# Fitting a nanobody to the β-strands of a glyoxalase

A surface built from β-strands poses a mixed chemical problem. At this site on a glyoxalase from Gammaproteobacteria, methionines and aromatic rings lie among polar backbone groups, with charged loops nearby. A binder has to cover nonpolar atoms without stranding polar ones away from water or another partner. The binder here is a nanobody, whose three variable loops are called CDR1, CDR2 and CDR3.

Target sequence: MISYVTVGTNDFARAEGFFNELLVELNVAQSMKTDRMIFWADESQGVGFSVVKPLDGEPATVGNGVMIALSAKDKDQVDRAYHKALSLGGTDEGEPGIRGLGFYVAYFRDLDGNKFNIFCAKP

Starting nanobody: QVQLVESGGGLVQAGGSLTLSCVASGRTRFVQLMGWFRQAPGKEREFVAAIDWSGGGTNYADSVKGRFTISRDDAKNTVYLQMNSLKPEETAVYYCAASNILYSPDDGSWYGYWGQGTQVTVSS

Folding the sequences together gives this model.
Amino acid sequence: MISYVTVGTNDFARAEGFFNELLVELNVAQSMKTDRMIFWADESQGVGFSVVKPLDGEPATVGNGVMIALSAKDKDQVDRAYHKALSLGGTDEGEPGIRGLGFYVAYFRDLDGNKFNIFCAKP
Amino acid sequence: QVQLVESGGGLVQAGGSLTLSCVASGRTRFVQLMGWFRQAPGKEREFVAAIDWSGGGTNYADSVKGRFTISRDDAKNTVYLQMNSLKPEETAVYYCAASNILYSPDDGSWYGYWGQGTQVTVSS
Repeated sequence: MISYVTVGTNDFARAEGFFNELLVELNVAQSMKTDRMIFWADESQGVGFSVVKPLDGEPATVGNGVMIALSAKDKDQVDRAYHKALSLGGTDEGEPGIRGLGFYVAYFRDLDGNKFNIFCAKP
Repeated sequence: QVQLVESGGGLVQAGGSLTLSCVASGRTRFVQLMGWFRQAPGKEREFVAAIDWSGGGTNYADSVKGRFTISRDDAKNTVYLQMNSLKPEETAVYYCAASNILYSPDDGSWYGYWGQGTQVTVSS
């Protein structure tokens, strides 16, 4: 069972701003911050998300094939979170739309290149 | 937020023993790591011991191994530091700390929650 996920950043303040504004759309607030990491706790799922400066002090990189799926309650929340991500400078990786298995899904990357989707069950 | 309250500090003679307690309250569900750090006057804060909240794993600074034991009581959200064979150079303010991340337990920069500290004075 996943307890939390970390992604790396090369610009800590920028990443904080991005995820604070993005995760508000998903009703998730920042719960802890140090000089090296920020943690957001999703009380509804019992799962954490964190942005970190890499432990070894080297530049953060993106793992090929890594994607983090963020669940939303409905289509409107998917749309708001996706557009919020792009308005914050995120990279478009797929507009909101129905996928063949009955999900409504959008894809983007954060400003460090980490890939995400926002999804909900098809209404 | 997580609040940490230390207790159990005081004056003890060299070679003596003392037990520190740290009670955690608030949003403790996401705490992964709790630990103890100490700071003597004019010195930098240093790692003492840490305990993994979910798995019971422990870590100790080399200077305290065999003399100090960290433990926890899940029902009370409390972490204990049993300190035996205390030395005068261990006089310091002892701080309880906690983190939502289980990374380098001996590196205080990963701990986001800190108590107010409790004074331990070891007389010669």

All structures and binding effects described here are computed, not measured. Residues are numbered sequentially along each chain, without an antibody numbering scheme. Each trial edits the parent sequence, meaning the best design so far, and every edited position belongs to the binder.

## Around the target's Met32, Phe39 and Glu43

Q: Is predicted binding to the target lower or higher after Tyr113Trp?

A: Lower. In the parent sequence, Tyr113 of CDR3 lies against target Met32 and hydrogen-bonds to the backbone of target Ser31. The variant cannot be placed reliably, so its contacts are unknown. The larger double ring may be hard to accommodate here. Tyr113 stays.

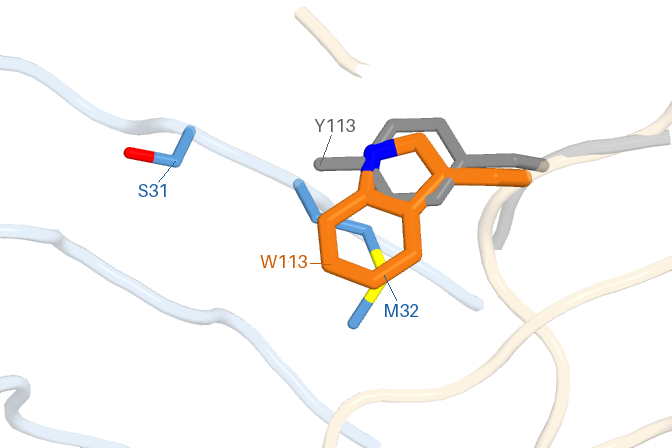
Tyr113Trp beside target Ser31 and Met32, with the old side chain in gray, the new one in orange and target residues in blue. Only one of the repeated predictions is pictured each time, with dashes for its possible hydrogen bonds; the text counts only contacts that most of the models share.

Q: Would Asn100Tyr be expected to help or hurt the interaction?

A: Help. Asn100 in CDR3 touches target Met32 and Phe39, and tyrosine keeps both contacts while also reaching target Ser31. An aromatic ring probably suits the methionine and phenylalanine better than a small polar amide does. The gain comes even though binder Phe30 loses touch with target Phe39. Asn100Tyr enters the parent sequence.

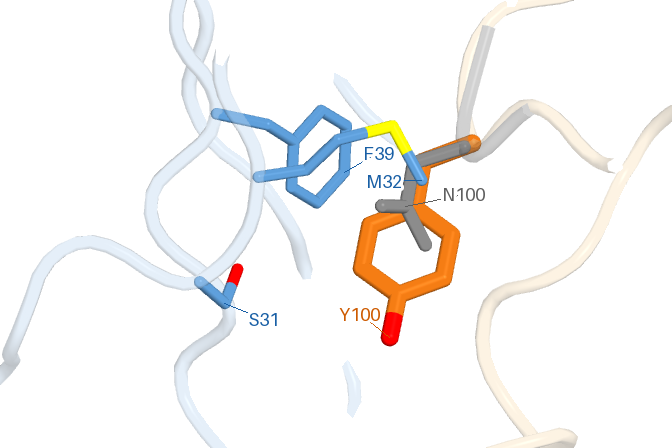
Asn100Tyr with target Ser31, Met32 and Phe39.

Q: Does the Phe30Tyr variant retain less predicted affinity than the parent sequence?

A: Yes, it retains less. Phe30 in CDR1 rests on target Ala41, Glu43, Gly46 and Val47. Tyrosine adds a hydrogen bond to Glu43 but gives up Val47, and binder Arg29 loses its bond to the Glu43 backbone. The new polar contact apparently does not repay what it displaces. Phe30 is kept.

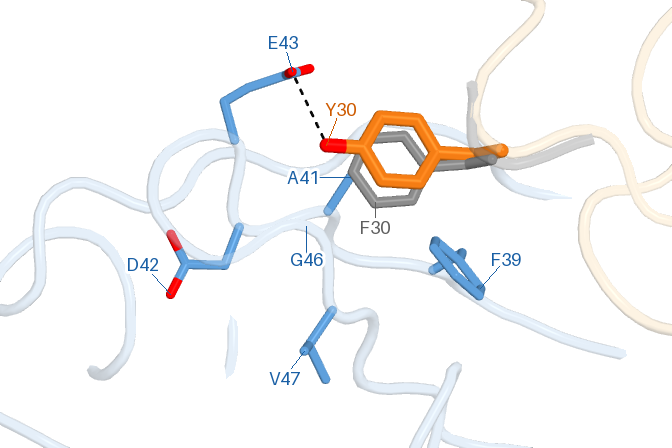
Phe30Tyr among target Phe39, Ala41, Asp42, Glu43, Gly46 and Val47.

## CDR3 across the strands, and the neighboring loops

Q: For Ser99Thr/Leu102Asn, what is the direction of any change in modelled binding?

A: Upward: it improves. Position 99 only grazes target Met32 and Met37 before and after, and position 102 keeps its backbone hydrogen bond to target Tyr4. The new contacts appear next door, where binder Tyr103 settles against target Thr6 and Val52. The pair may adjust how CDR3 sits, though neither edit can be credited alone. Both are carried forward.

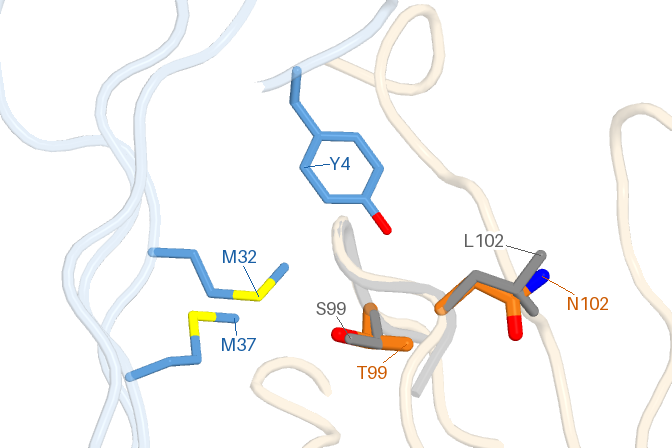
Ser99Thr/Leu102Asn with target Tyr4, Met32 and Met37.

Q: Does predicted binding survive Tyr100Ala/Ile101Pro intact?

A: No, it weakens greatly. Tyr100 covers target Ser31, Met32 and Phe39, while Ile101 meets target Tyr4, Thr6 and Met37. The variant has no dependable bound arrangement. Alanine removes a ring and proline constrains the backbone, so either or both could disrupt this stretch of CDR3. Neither is adopted.

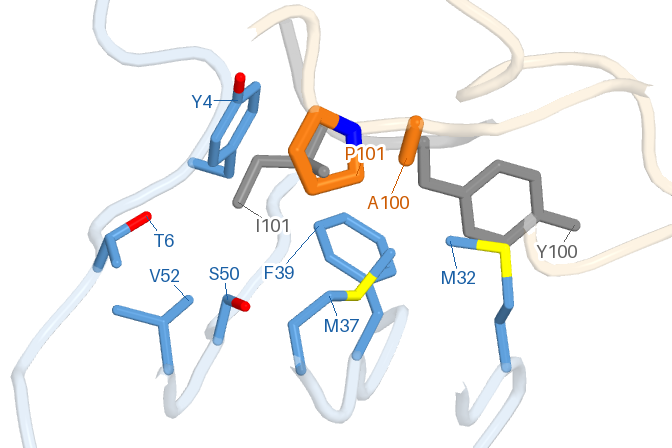
Tyr100Ala/Ile101Pro with target residues including Tyr4, Thr6, Met32, Met37 and Phe39.

Q: Where is Arg27Tyr/Tyr103Asn predicted to land relative to the parent sequence?

A: Below it. In CDR1, Tyr27 still touches target Glu43 but lacks arginine's salt bridge to it and hydrogen bond to the target Ala41 backbone. In CDR3, Tyr103 hydrogen-bonds to target Thr6 and covers Thr6, Val52 and Leu55, whereas asparagine only brushes Leu55. Binder Arg29 also loses a salt bridge to target Glu43, and binder Gln32 a hydrogen bond to target Ser3. With losses in both loops, the cost cannot be assigned to one edit. Both are dropped.

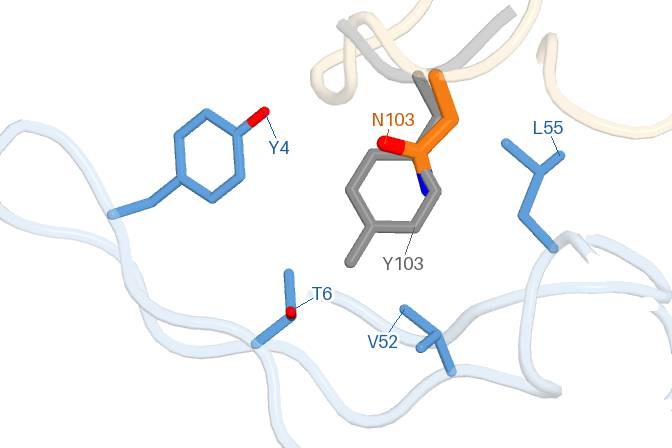
Tyr103Asn with target Tyr4, Thr6, Val52 and Leu55.

Q: Is computed binding lower or higher after Ala98Leu?

A: Higher. At the base of CDR3, alanine and leucine alike make only marginal contact with target Met32. Elsewhere, binder Arg27 gains contact with target Ser31, while binder Arg29 loses its salt bridge to target Glu43. These shifts do not clearly explain the gain, although leucine might support the loop from within. Ala98Leu joins the parent sequence.

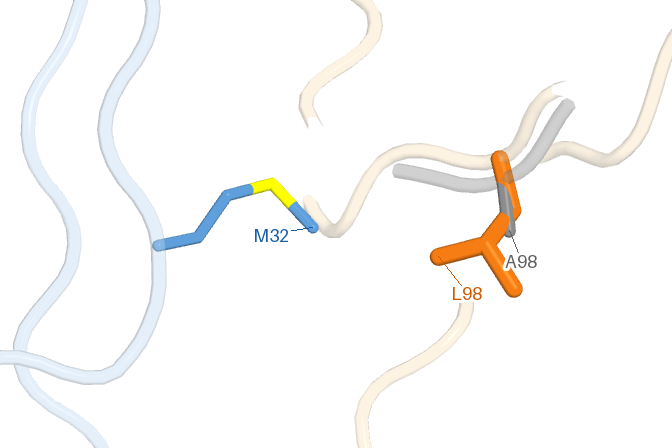
Ala98Leu near target Met32.

Q: Would Asp52Asn help or hurt the modelled interaction?

A: Neither, really. This CDR2 position has no consistent contact with the target in either form, which probably explains why removing its charge matters little. Binder Ile101 trades target Phe39 for Thr6. The parent sequence keeps Asp52.

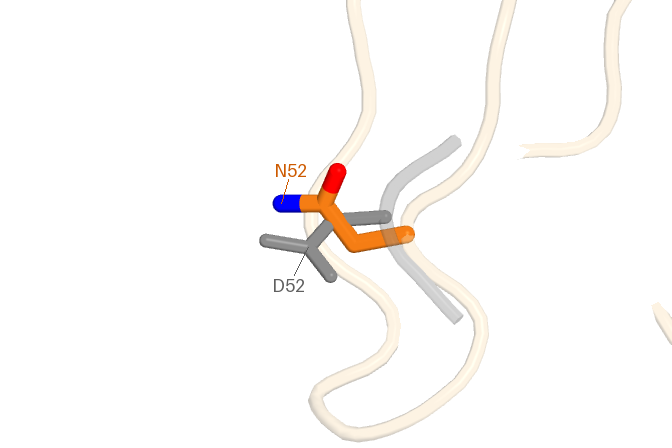
Asp52Asn, with no target residue near enough to be drawn.

## The flanks and center of the CDR3 footprint

Q: Is Gln32Lys/Tyr113Glu predicted to retain less affinity than the parent sequence?

A: No, it retains about the same. In CDR1, Lys32 preserves glutamine's contact with target Tyr4 and adds a hydrogen bond to target Ser3. Glu113 only skims target Ser31 and Met32, giving up tyrosine's hydrogen bond and packing. Binder Asn102 gains a hydrogen bond to target Tyr4, and binder Tyr103 loses its packing against target Thr6. These changes may cancel, or each may be minor. Neither edit is kept.

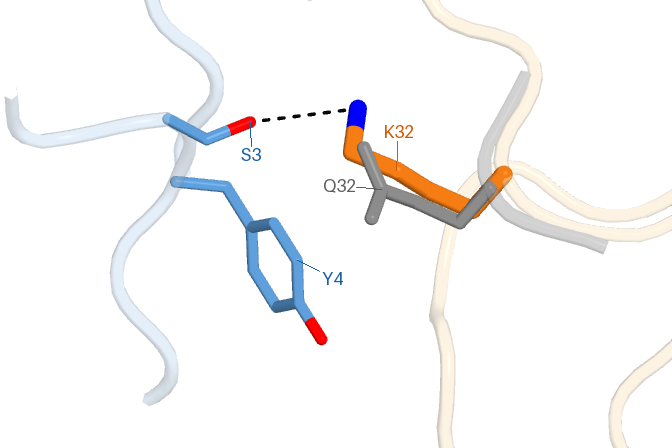
Gln32Lys with target Ser3 and Tyr4.

Q: In which direction, if any, does Tyr111Asp/Tyr113Gly move predicted binding?

A: Downward, and steeply. In CDR3, Tyr111 hardly reaches target Thr34, while Tyr113 engages target Ser31 and Met32. No trustworthy placement emerges for the variant. Removing two rings while adding a charge and a flexible glycine may unsettle the loop's shape, but the two edits' effects are not separated. Both tyrosines stay.

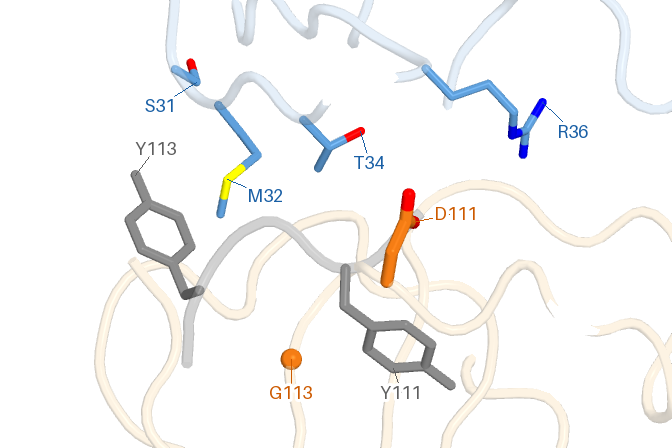
Tyr111Asp/Tyr113Gly with target Ser31, Met32, Thr34 and Arg36.

Q: Does modelled binding come through Tyr100Leu intact?

A: No, it weakens. Leucine still meets target Met32 and Phe39 but misses Ser31. Binder Arg27 also loses its packing against target Ser31 and Glu43, and binder Ile101 leaves target Phe39. Nonpolar character alone seems insufficient here, and the reach and flat face of tyrosine probably matter. Tyr100 remains.

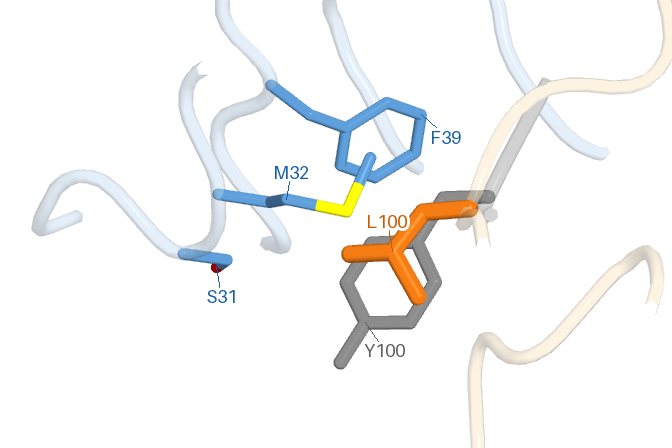
Tyr100Leu with target Ser31, Met32 and Phe39.

Q: Where do the predictions place Tyr113Glu alone, relative to the parent sequence?

A: On par. Glutamate loses the hydrogen bond to the target Ser31 backbone and keeps only a glancing contact with Met32, while binder Phe30 regains target Phe39. Tyrosine's direct contacts therefore look dispensable, although the tryptophan result shows that not every replacement is tolerated. The parent sequence is unchanged.

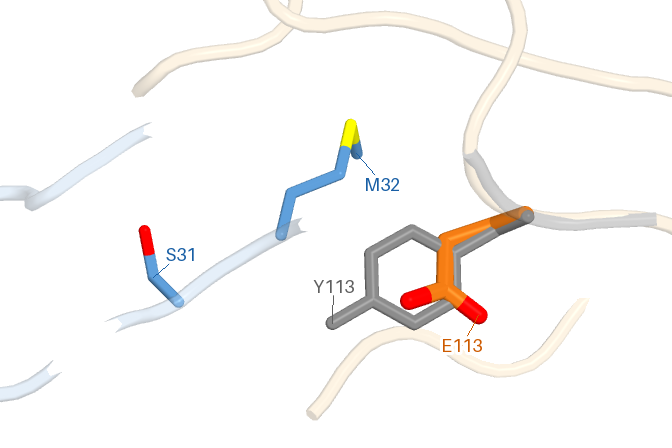
Tyr113Glu beside target Ser31 and Met32.

## Toward the target's Leu55 and Arg36

Q: Is binding expected to be lower or higher after Tyr103Ile?

A: Neither; it is essentially the same. Isoleucine holds on to target Leu55 but loses Val52 and both the packing and hydrogen bond at Thr6. Binder Ile101 shifts from target Phe39 to Thr6. In CDR1, Arg27 exchanges contact with target Ser31 for a hydrogen bond to the Ala41 backbone, and binder Arg29 gains a salt bridge to target Glu43. These adjustments may offset the loss. Tyr103 stays.

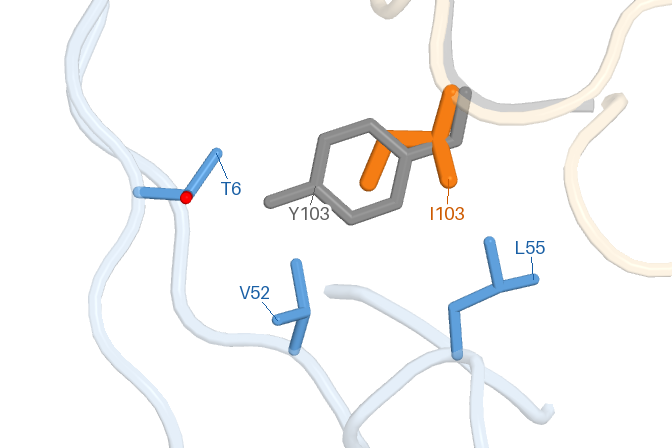
Tyr103Ile with target Thr6, Val52 and Leu55.

Q: Would Ser109Ala help or hurt the predicted interaction?

A: Neither, really. Ser109 in CDR3 leans on target Arg36 and hydrogen-bonds through its own backbone to target Thr34. Alanine loses the Arg36 contact but keeps the bond, which needs no side-chain hydroxyl. Binder Tyr100 also slips off target Ser31, suggesting that this contact alone does not account for tyrosine's advantage. The edit is not carried forward.

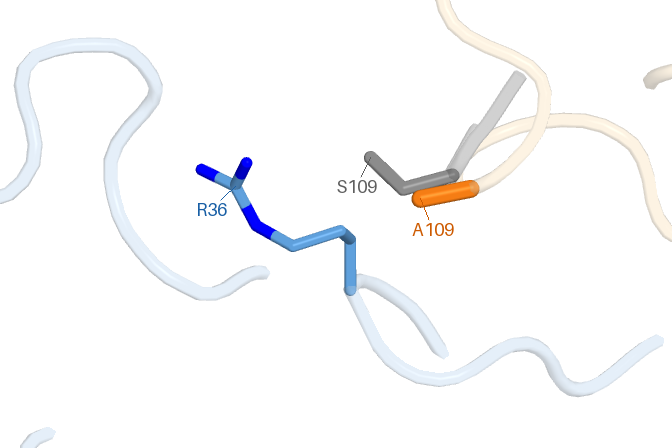
Ser109Ala next to target Arg36.

Q: Does the Tyr103Trp variant retain less computed affinity than the parent sequence?

A: No, it retains about the same. Tryptophan covers target Thr6, Val52 and Leu55 as tyrosine does, but without the hydrogen bond to Thr6. Binder Asn102 gains a bond to target Tyr4. Together with the isoleucine result, this suggests that nonpolar bulk serves here even without a hydroxyl. Tyr103 is retained.

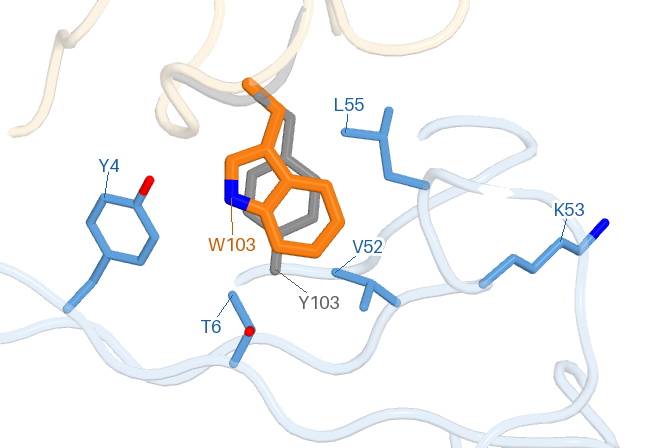
Tyr103Trp with target Tyr4, Thr6, Val52, Lys53 and Leu55.

## The Met32 and Phe39 patch and its bordering loops

Q: For Arg29Tyr/Tyr100Leu, which way does predicted binding move, if at all?

A: Downward: it deteriorates sharply. In CDR1, Arg29's hydrogen bond to the target Glu43 backbone gives way to a tyrosine resting on target Gly46. Leu100 again reaches target Met32 and Phe39 but not Ser31. Binder Phe30 gains target Phe39 and Asp42, while binder Arg27 loses target Ser31 and binder Ile101 loses target Phe39. Since Tyr100Leu alone costs less, Arg29Tyr appears to add harm in this combination. Both edits are discarded.

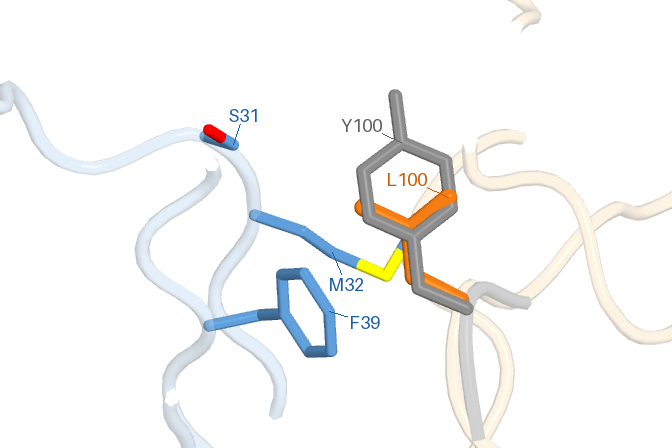
The Tyr100Leu edit of the pair, with target Ser31, Met32 and Phe39.

Q: Is binding predicted to survive Tyr100Val intact?

A: No, it weakens greatly. Tyrosine spans target Ser31, Met32 and Phe39, whereas the valine variant cannot be positioned with confidence. Valine is shorter than leucine and branches next to the backbone, so it may fall short of the patch or distort the loop. Tyr100 stays.

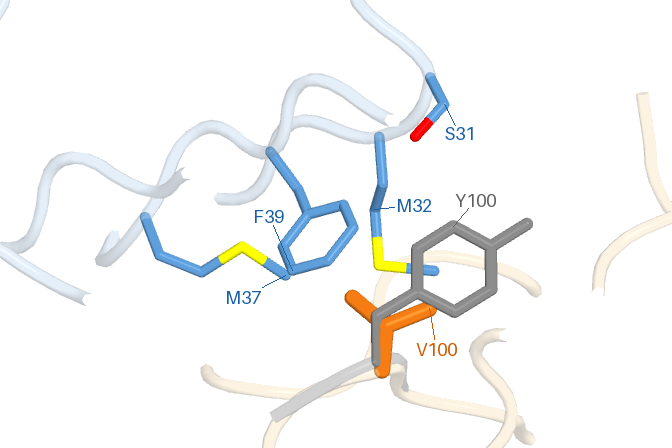
Tyr100Val with target Ser31, Met32, Met37 and Phe39.

Q: Where does Ser109Leu land in modelled binding, relative to the parent sequence?

A: Below it. Leucine keeps the backbone hydrogen bond to target Thr34 and the contact with Arg36, and also touches Asp35. Binder Tyr103 loses its packing against target Thr6. A bulky nonpolar group may shield the target's charged loop from water while offering it no polar partner, a cost that small alanine would avoid. Ser109 is kept.

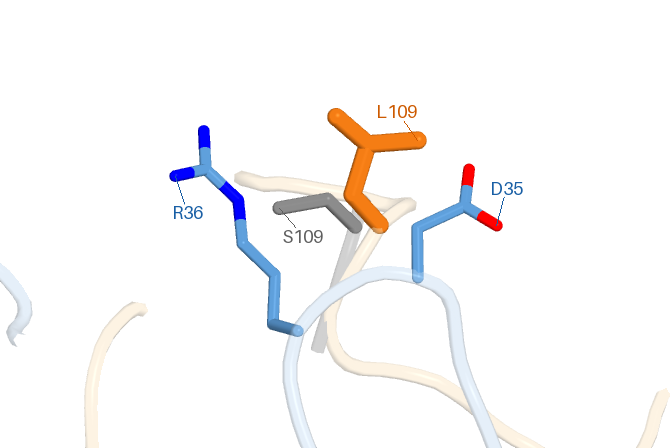
Ser109Leu with target Asp35 and Arg36.

## The whole interface

The best design carries Ala98Leu/Ser99Thr/Asn100Tyr/Leu102Asn, all in CDR3. It is predicted to bind far better than the starting nanobody, and its interface is modelled with moderate confidence.

Final nanobody: QVQLVESGGGLVQAGGSLTLSCVASGRTRFVQLMGWFRQAPGKEREFVAAIDWSGGGTNYADSVKGRFTISRDDAKNTVYLQMNSLKPEETAVYYCALTYINYSPDDGSWYGYWGQGTQVTVSS

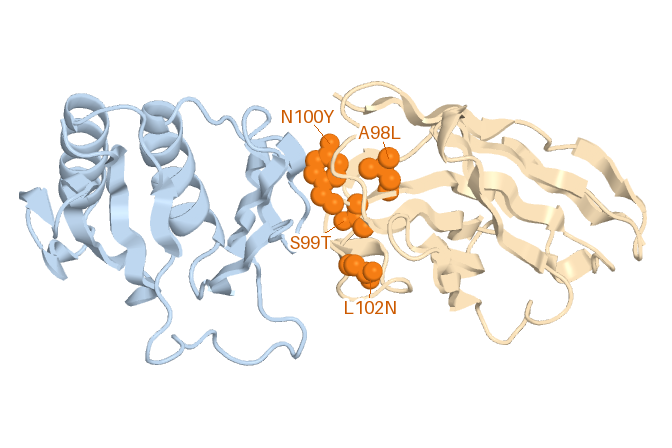
The final complex, with the target in pale blue, the binder in pale orange and side chains that differ from the start as orange spheres.

Most clearly, the predictions favor tyrosine at binder position 100, against target Met32 and Phe39. It outperforms asparagine, leucine and valine. Beside it, binder Ile101 covers target Tyr4, Met37 and Phe39, and the backbone of binder position 102 bonds to target Tyr4. Leu98 and the Thr99/Asn102 pair are also favored in the binder, perhaps through loop shape.

Farther along CDR3, position 103 accepts tyrosine, tryptophan or isoleucine near target Leu55, and position 109 suits a small residue such as serine or alanine. Position 113 tolerates tyrosine or glutamate. Binder Asp107 pairs with target Arg36, and binder Trp110 covers target Arg36, Met37, Val52 and Leu55, though neither position is tested. In CDR1, the predictions prefer phenylalanine to tyrosine at position 30. They also support keeping Arg27 and Arg29 near target Glu43, on evidence from paired edits only.

The predictions argue against leucine at 109, tryptophan at 113, and the combinations Tyr100Ala/Ile101Pro and Tyr111Asp/Tyr113Gly. An added contact is not necessarily a gain. What they favor is a ring over the target's methionine and phenylalanine patch, with small or oppositely charged side chains among those facing its charged loops.